Reading a minibinder's interface, swap by swap

The target is a DUF4326 domain-containing protein from Actinomycetes, possibly just one domain of it: MPQRIQRKRTKGWRMPEGAIYVGRPTIFGNPFVIGAIADRRYFGIVQQIEVAGPAHAVELYRDWLTNPHSSFITGFARMHPTLIIDKLRGRDLACWCPLSSPCHADVLLEVANS

The starting design is a minibinder of 71 residues: GKEEFKKKMKELFGDKFPFNDSWLDEMFDFAKETRDDGKEQIKQLVFSFEEYLTEEEIEEAFDILVEEVNQ

Structure prediction before any mutation:
């Protein structure tokens, strides 16, 4: 099964062959930044939601990516699931997040390999 | 450099590209940090936007990024 990999800055660390980096600034990156405000437009009402922590950032990413009724204003167009599958299926996904922390890469793994 | 990269990207893709200044800063910094892995990571970054750019625009964005991070 494809797995999440922690990308590291330590000397000697190298991206494993075949792995794909999915953090910012790639199109796969999570636009919901911890400590920032996410705007959601729904029926003409703008809701402001503070991104409270890693789990919350991932929860918002999952909704934005997979819920056709999500209307978060992120500055990025929402990726279609077929693009995610086409590019990421069967590949290990790397991000800076510690493996013990929730990460948007987990959402991408689920979507790409389901 | 970074400021020239951002200027060129905004001039060529500003209305067409949903990137803000922060995202462009991150693009340059990522490319600068990873250039020792060869150009593959930079190529993967730019090609991740293939749904928004034509092949020619991808090539142009890649060339700009590579040129500016090597100065």
């Amino acid at each position: 099964m494809p797995q999440r990999i922690q990308r590291k800055r330590t000397k000697g660390w190298r991206m494993p062959e075949g792995a794909i980096y999915v953090g910012r600034p790639t199109i796969f990156g999570n636009p919901f930044v911890i400590g920032a405000i996410a705007d959601r437009r729904y029926f003409g009402i703008v809701q402001q939601i503070e991104v409270a922590g890693p789990a919350h950032a991932v929860e918002l990413y999952r909704d934005w990516l997979t819920n056709p009724h999500s209307s978060f204003i992120t500055g990025f167009a929402r990726m279609h699931p077929t693009l995610i599958i086409d590019k990421l299926r069967g590949r290990d996904l790397a991000c800076w997040c510690p493996l013990s922390s929730p990460c948007h890469a987990d959402v991408l793994l689920e979507v790409a390999n389901s | 450099g970074k400021e020239e990269f951002k200027k060129k990207m905004k001039e060529l893709f500003g209305d067409k590209f949903p990137f803000n200044d922060s995202w462009l800063d991150e693009m340059f910094d990522f490319a600068k940090e990873t250039r020792d892995d060869g150009k593959e990571q930079i190529k993967q970054l730019v090609f991740s936007f293939e749904e928004y750019l034509t092949e020619e625009e991808i090539e142009e964005a890649f060339d700009i990024l590579v040129e500016e991070v090597n100065q």

The site centres on a target loop running through R24, P25, T26, I27 and F28. Around it lie the target's Y21, the basic R7 and R9, a loop carrying F76 and A77, and the helical residues L83 and K87. The binder faces this surface with its second and third helices and nearby loops. All structures here are computed, and every change in binding is a model's prediction about the interface, not a measurement. Each candidate is made from the best design so far and compared with it, and swaps always name binder residues.

Does the S22→D candidate show higher predicted affinity than the starting design? No, the two are comparable. S22, in the second helix, only grazes the target's R24. An aspartate might be expected to pair with that arginine, but it makes no lasting contact with the target, and the serine stays.

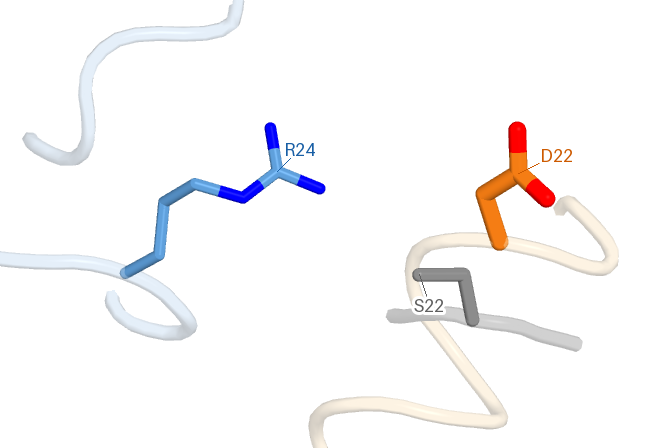
S22→D beside the target's R24, with the old side chain in gray, the new one in orange and target residues in blue. The close-ups each come from a single predicted structure, whose polar contacts are dashed; the text follows the consensus of the predictions, so the two can differ.

In the model, does F49→L tighten or loosen the complex? It loosens it. F49, in the third helix, rests against the target's T26 and I27. With leucine the model cannot place the binder confidently, so the new contacts are unknown. Leucine is hydrophobic too, but it may lack the breadth to cover this stretch of loop. F49 is kept.

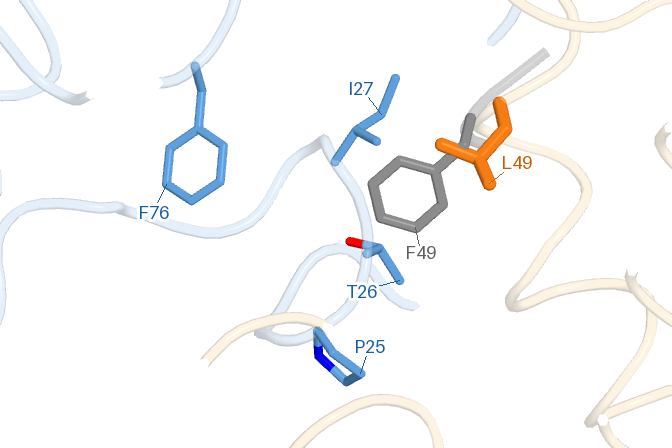
F49→L with the target's P25, T26, I27 and F76.

Does L45→I damage the interface? Yes, predicted binding suffers. L45, a turn earlier in the same helix, sits against the target's P25 and T26, and the isoleucine candidate has no reliable pose. Isoleucine has the same atoms but branches closer to the backbone, which could spoil the fit or strain the helix. The leucine remains.

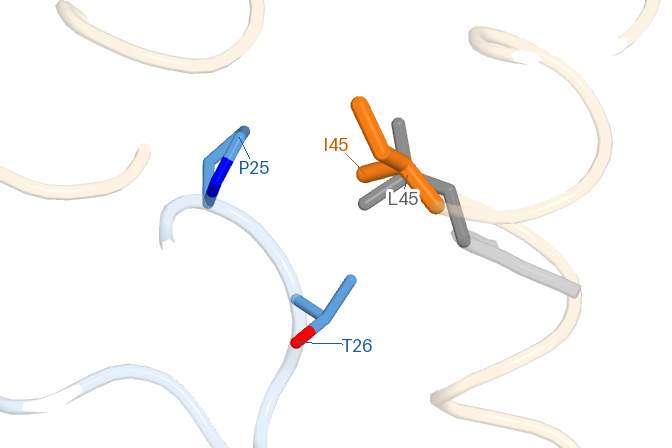
L45→I with the target's P25 and T26.

Is it true that F19→D changes predicted binding very little? It is. F19, in a binder loop, leans on the target's F76, while the aspartate holds no steady contact. The binder's Y52 now reaches F76, which may make up for the loss. With nothing gained overall, the swap is not carried forward.

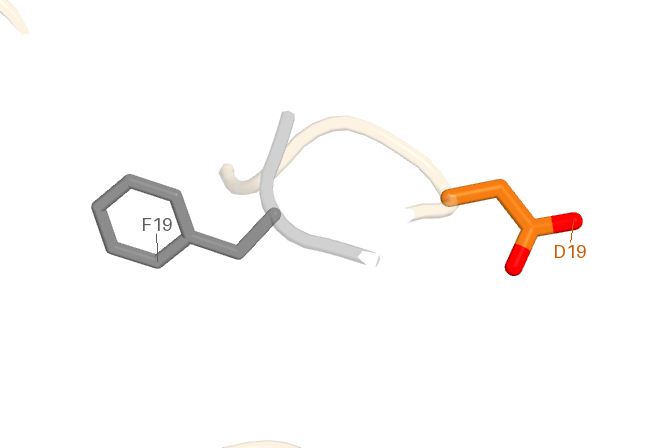
F19→D, with the old binder laid onto the new pose and no target residue close enough to draw.

What is the net effect of M27→Q? A loss in predicted binding. M27, in the second helix, lies against the target's P25, and with glutamine the binder's placement becomes uncertain. Glutamine is similar in length but ends in a polar amide, probably a poorer partner for proline's hydrocarbon ring. M27 stays.

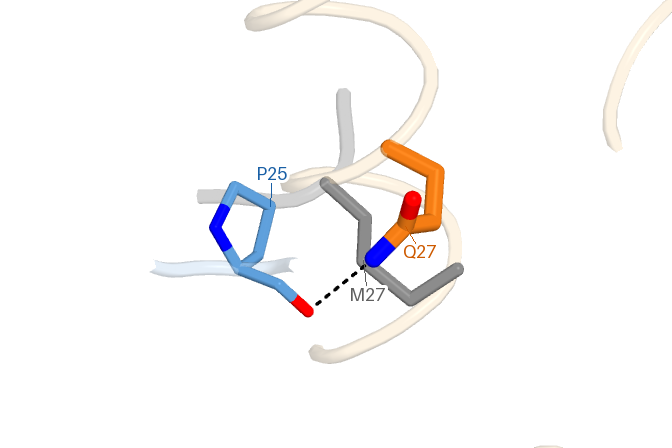
M27→Q with the target's P25.

Does the Y52→F candidate show enhanced affinity in the model? No, it is diminished. Y52, in the loop after the third helix, nestles against the target's I27 and A77. Phenylalanine lacks only the hydroxyl, yet gives no trustworthy pose. That hydroxyl has no evident hydrogen bond to the target, so the contacts leave the loss unexplained. The tyrosine is kept.

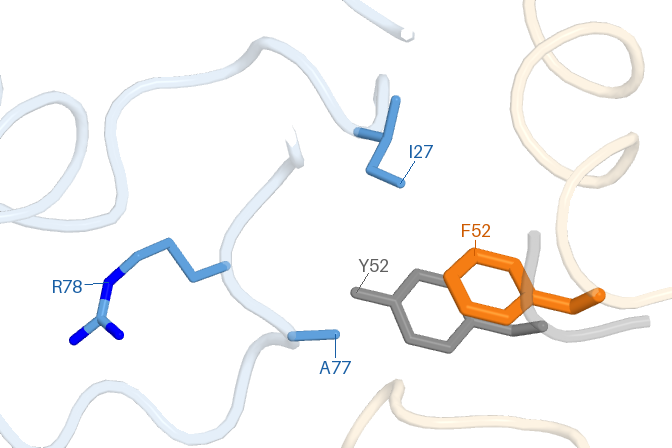
Y52→F with the target's I27, A77 and R78.

Do E11→D and F49→M together tighten or loosen the modelled complex? They loosen it, and neither is kept. E11, in the first helix, has no steady hold on the target, whereas F49 covers the target's T26 and I27. The candidate's pose is too uncertain to read. Losing the ring is the likelier cause, given the leucine result, but the two swaps cannot be separated.

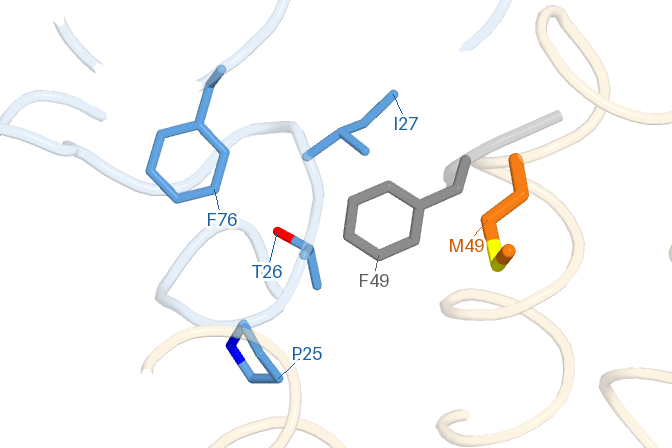
F49→M with the target's P25, T26, I27 and F76.

Does F47→E harm the interface? No, it is predicted to help binding, and this becomes the best design so far. Neither side chain at this third-helix position stays in touch with the target, though the binder's E50 gains contact with the target's L83. The benefit seems indirect. Added negative charge may suit a site with so many basic residues, but the contacts do not settle the reason.

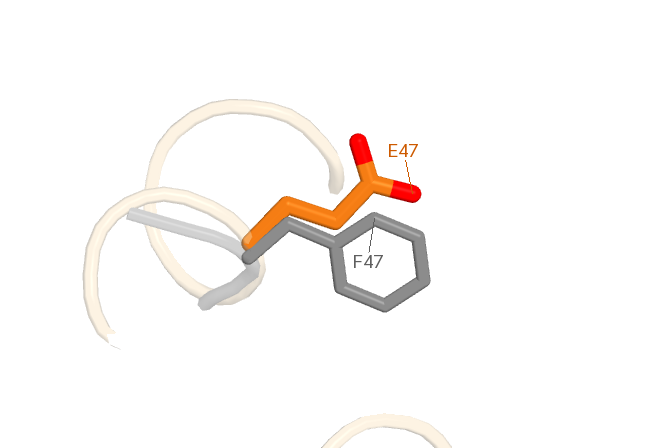
F47→E, with no target residue close enough to draw.

True or false: F30→L makes little difference to predicted binding. False; it deteriorates sharply. In the best design so far, F30 reaches from the second helix to the target's Y21 and P25. With leucine, the model finds no convincing placement. A flat aromatic ring pairs well with tyrosine and proline rings, and the shorter, branched leucine probably cannot span them. The swap is dropped.

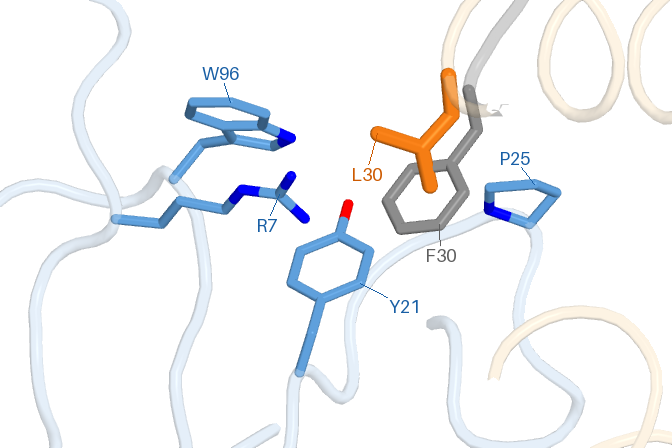
F30→L with the target's R7, Y21, P25 and W96.

What does E26→S do to binding overall? It brings a large predicted loss. E26, in the second helix, forms a salt bridge with the target's R24 and lies against P25. The serine candidate has no dependable pose. Serine is short and uncharged, so it plausibly gives up both the charge pairing and the packing. E26 stays.

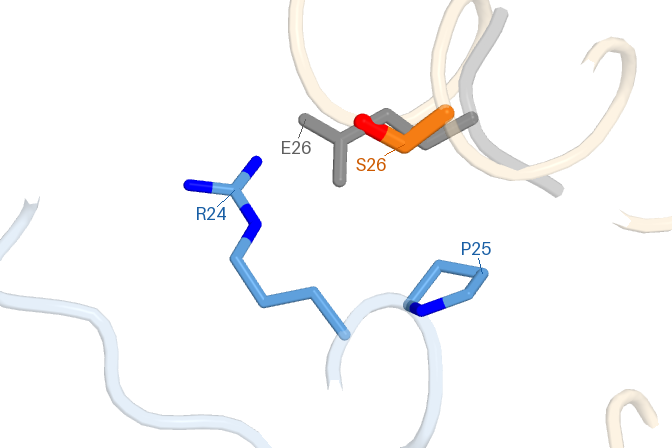
E26→S with the target's R24 and P25.

Does F30→M raise predicted affinity above the best design so far? No, it lowers it. Methionine still touches the target's Y21 and P25, as phenylalanine does, but other contacts shift. The binder's S22 and E26 gain contacts with the target's R24, and its W23 with G29, while its S48 loses the target's F28 and its E50 loses L83. A flexible chain appears to reach the same partners without matching a ring's fit, and it is not kept.

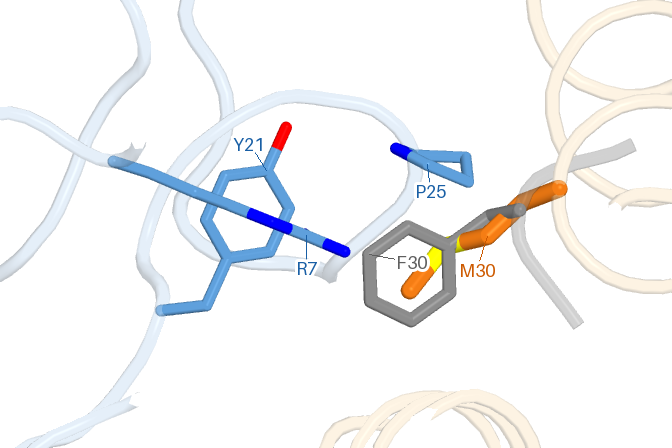
F30→M with the target's R7, Y21 and P25.

In the model, is the complex tighter or looser with Q41→Y? It is looser. Q41, in the third helix, hydrogen-bonds to the target's R7. Tyrosine gives up that bond and settles against the target's M15 instead. The trade may be a poor one, or the ring may be too bulky here. The glutamine remains.

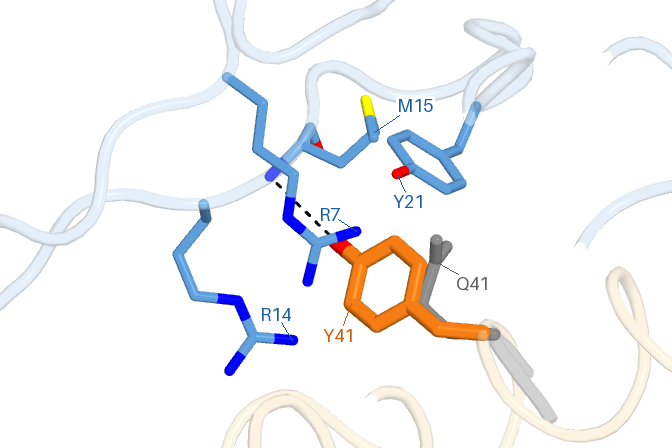
Q41→Y with the target's R7, R14, M15 and Y21.

Does E26→W damage the interface? Yes, predicted binding suffers badly, and the swap is discarded. Tryptophan cannot reproduce the glutamate's salt bridge to the target's R24, and no confident pose emerges to show whether it reaches P25. Since a small and a large neutral side chain both do so poorly, the negative charge is probably what counts.

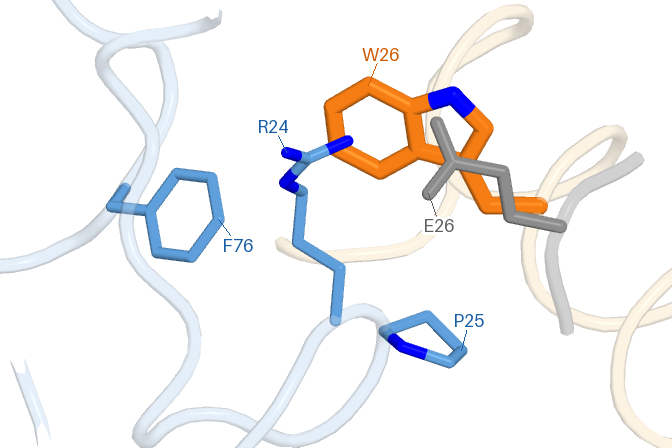
E26→W with the target's R24, P25 and F76.

Is it true that F30→Y leaves predicted binding much as it was? No, binding improves in the model, making this the best design so far. Tyrosine keeps the ring against the target's Y21 and P25, and also packs against and hydrogen-bonds to R7. The binder's Q41 loses its own bond to R7, and its E50 leaves the target's L83. Together with leucine and methionine, this suggests that the position favors an aromatic ring, ideally with a polar tip.

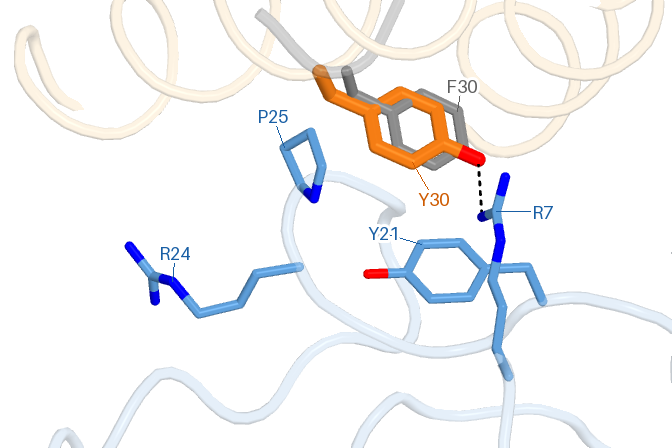
F30→Y with the target's R7, Y21, R24 and P25.

What is the net effect of Q44→L? A steep loss in predicted binding. Q44, in the third helix, touches the target's I20 and hydrogen-bonds to the backbone of Y21. Leucine cannot make that bond and keeps no steady contact at all. The binder's W23 also loses its packing on the target's R24, and its S48 that on T26, so the amide may help seat the whole binder. Q44 is kept.

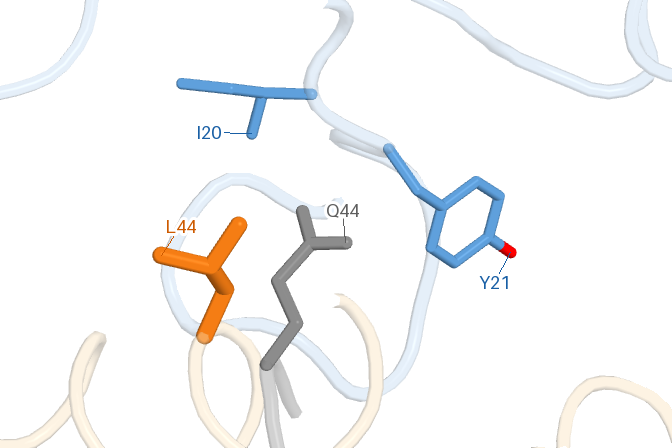
Q44→L with the target's I20 and Y21.

Does the E50→T candidate show enhanced predicted affinity? No, it is reduced. E50, just past the third helix, lies along the target's K87 and forms a salt bridge with it. Threonine only brushes L83 and K87, presumably because it has neither the reach nor the charge. The glutamate stays.

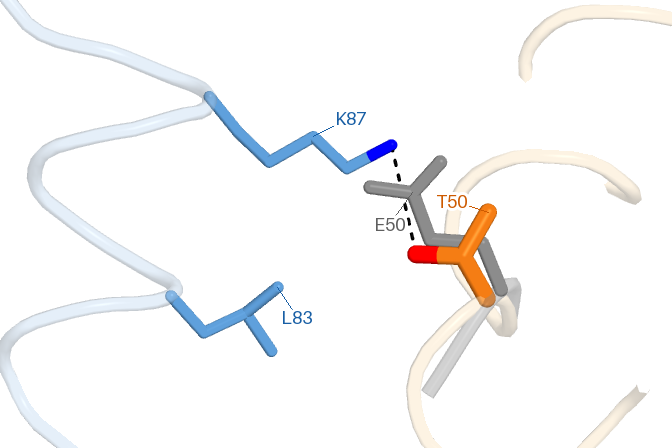
E50→T with the target's L83 and K87.

Do P18→L and S48→T together tighten or loosen the modelled complex? They loosen it greatly, and both are dropped. In its loop, the binder's P18 just grazes the target's F76, while leucine there meets A77. In the third helix, threonine keeps the serine's contacts with the target's T26, I27 and F28, including the hydrogen bond to the I27 backbone. These contacts do not explain the loss. A reshaped loop or a crowding methyl group could be responsible, but neither swap is tested alone.

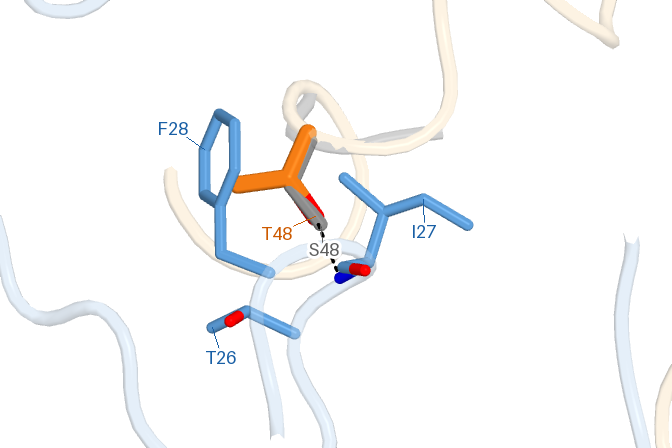
S48→T with the target's T26, I27 and F28.

Does Q41→W hurt the interface? Yes, binding is predicted to suffer. By now Q41 only skims the target's R7, M15 and Y21, whereas tryptophan presses against all of them and W13 as well. More contact need not mean a better fit. Both aromatic swaps here fare worse, with or without a hydrogen bond to lose, which hints that bulk is the trouble. Q41 stays.

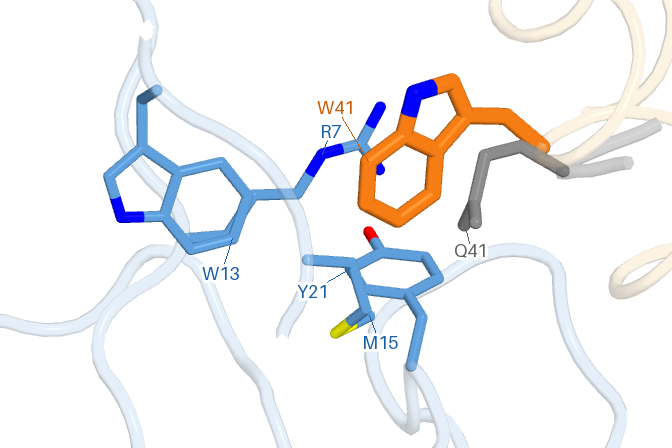
Q41→W with the target's R7, W13, M15 and Y21.

True or false: T34→V and F49→Y together change predicted binding very little. False; it improves, and both are carried forward. At position 34, in the second helix, valine grazes the target's R7 just as threonine does. Y49 keeps the ring against the target's T26 and I27 and adds hydrogen bonds to the backbone of P25 and I27. Meanwhile the binder's W23 loses its bond to the P25 backbone and its contact with R24. The tyrosine is the more visible explanation, but the credit belongs to the pair.

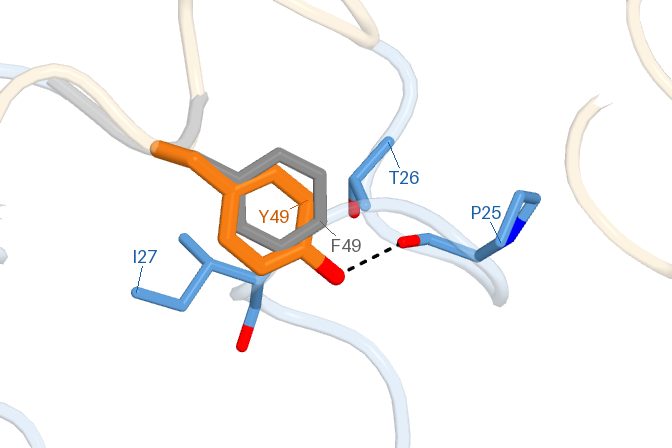
F49→Y with the target's P25, T26 and I27.

This candidate is the best overall, combining F30→Y, T34→V, F47→E and F49→Y. Its interface is modelled with confidence, and its predicted binding is far better than that of the start.

The final sequence is: GKEEFKKKMKELFGDKFPFNDSWLDEMFDYAKEVRDDGKEQIKQLVESYEEYLTEEEIEEAFDILVEEVNQ

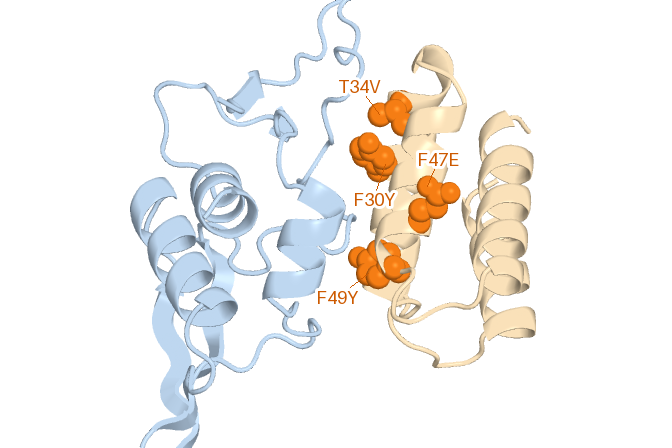
The whole final complex, with the target in pale blue, the binder in pale orange and the side chains that differ from the start as orange spheres.

For this target, the predictions favor a binder that covers the loop from P25 to I27 with well-fitting hydrophobic and aromatic side chains. The binder's M27 and L45 serve here, along with W23, which is never varied. Aromatic rings are preferred at binder positions 30, 49 and 52, all tyrosines in the final design. Y30 bridges the target's Y21, P25 and R7, Y49 bonds to the loop's backbone, and Y52 covers I27 and A77. The binder's S48 also bonds to that backbone, and glutamine is favored over leucine at 44, beside the target's I20.

Around this core, the predictions favor acids facing the target's basic residues: the binder's E26 against R24 and its E50 against K87. Its E33 and D37 also pair with the target's R9 and R7 in the final model, though no swap tests them. Glutamate is preferred to phenylalanine at 47, despite making no steady contact.

The predictions argue against neutralizing binder positions 26 or 50, trading the rings at 30 or 49 for aliphatic chains, putting a polar amide at 27 or a bulky aromatic at 41, and pairing P18→L with S48→T. Even swaps as mild as L45→I and Y52→F weaken the modelled interface, so similar chemistry is no guarantee of a similar fit.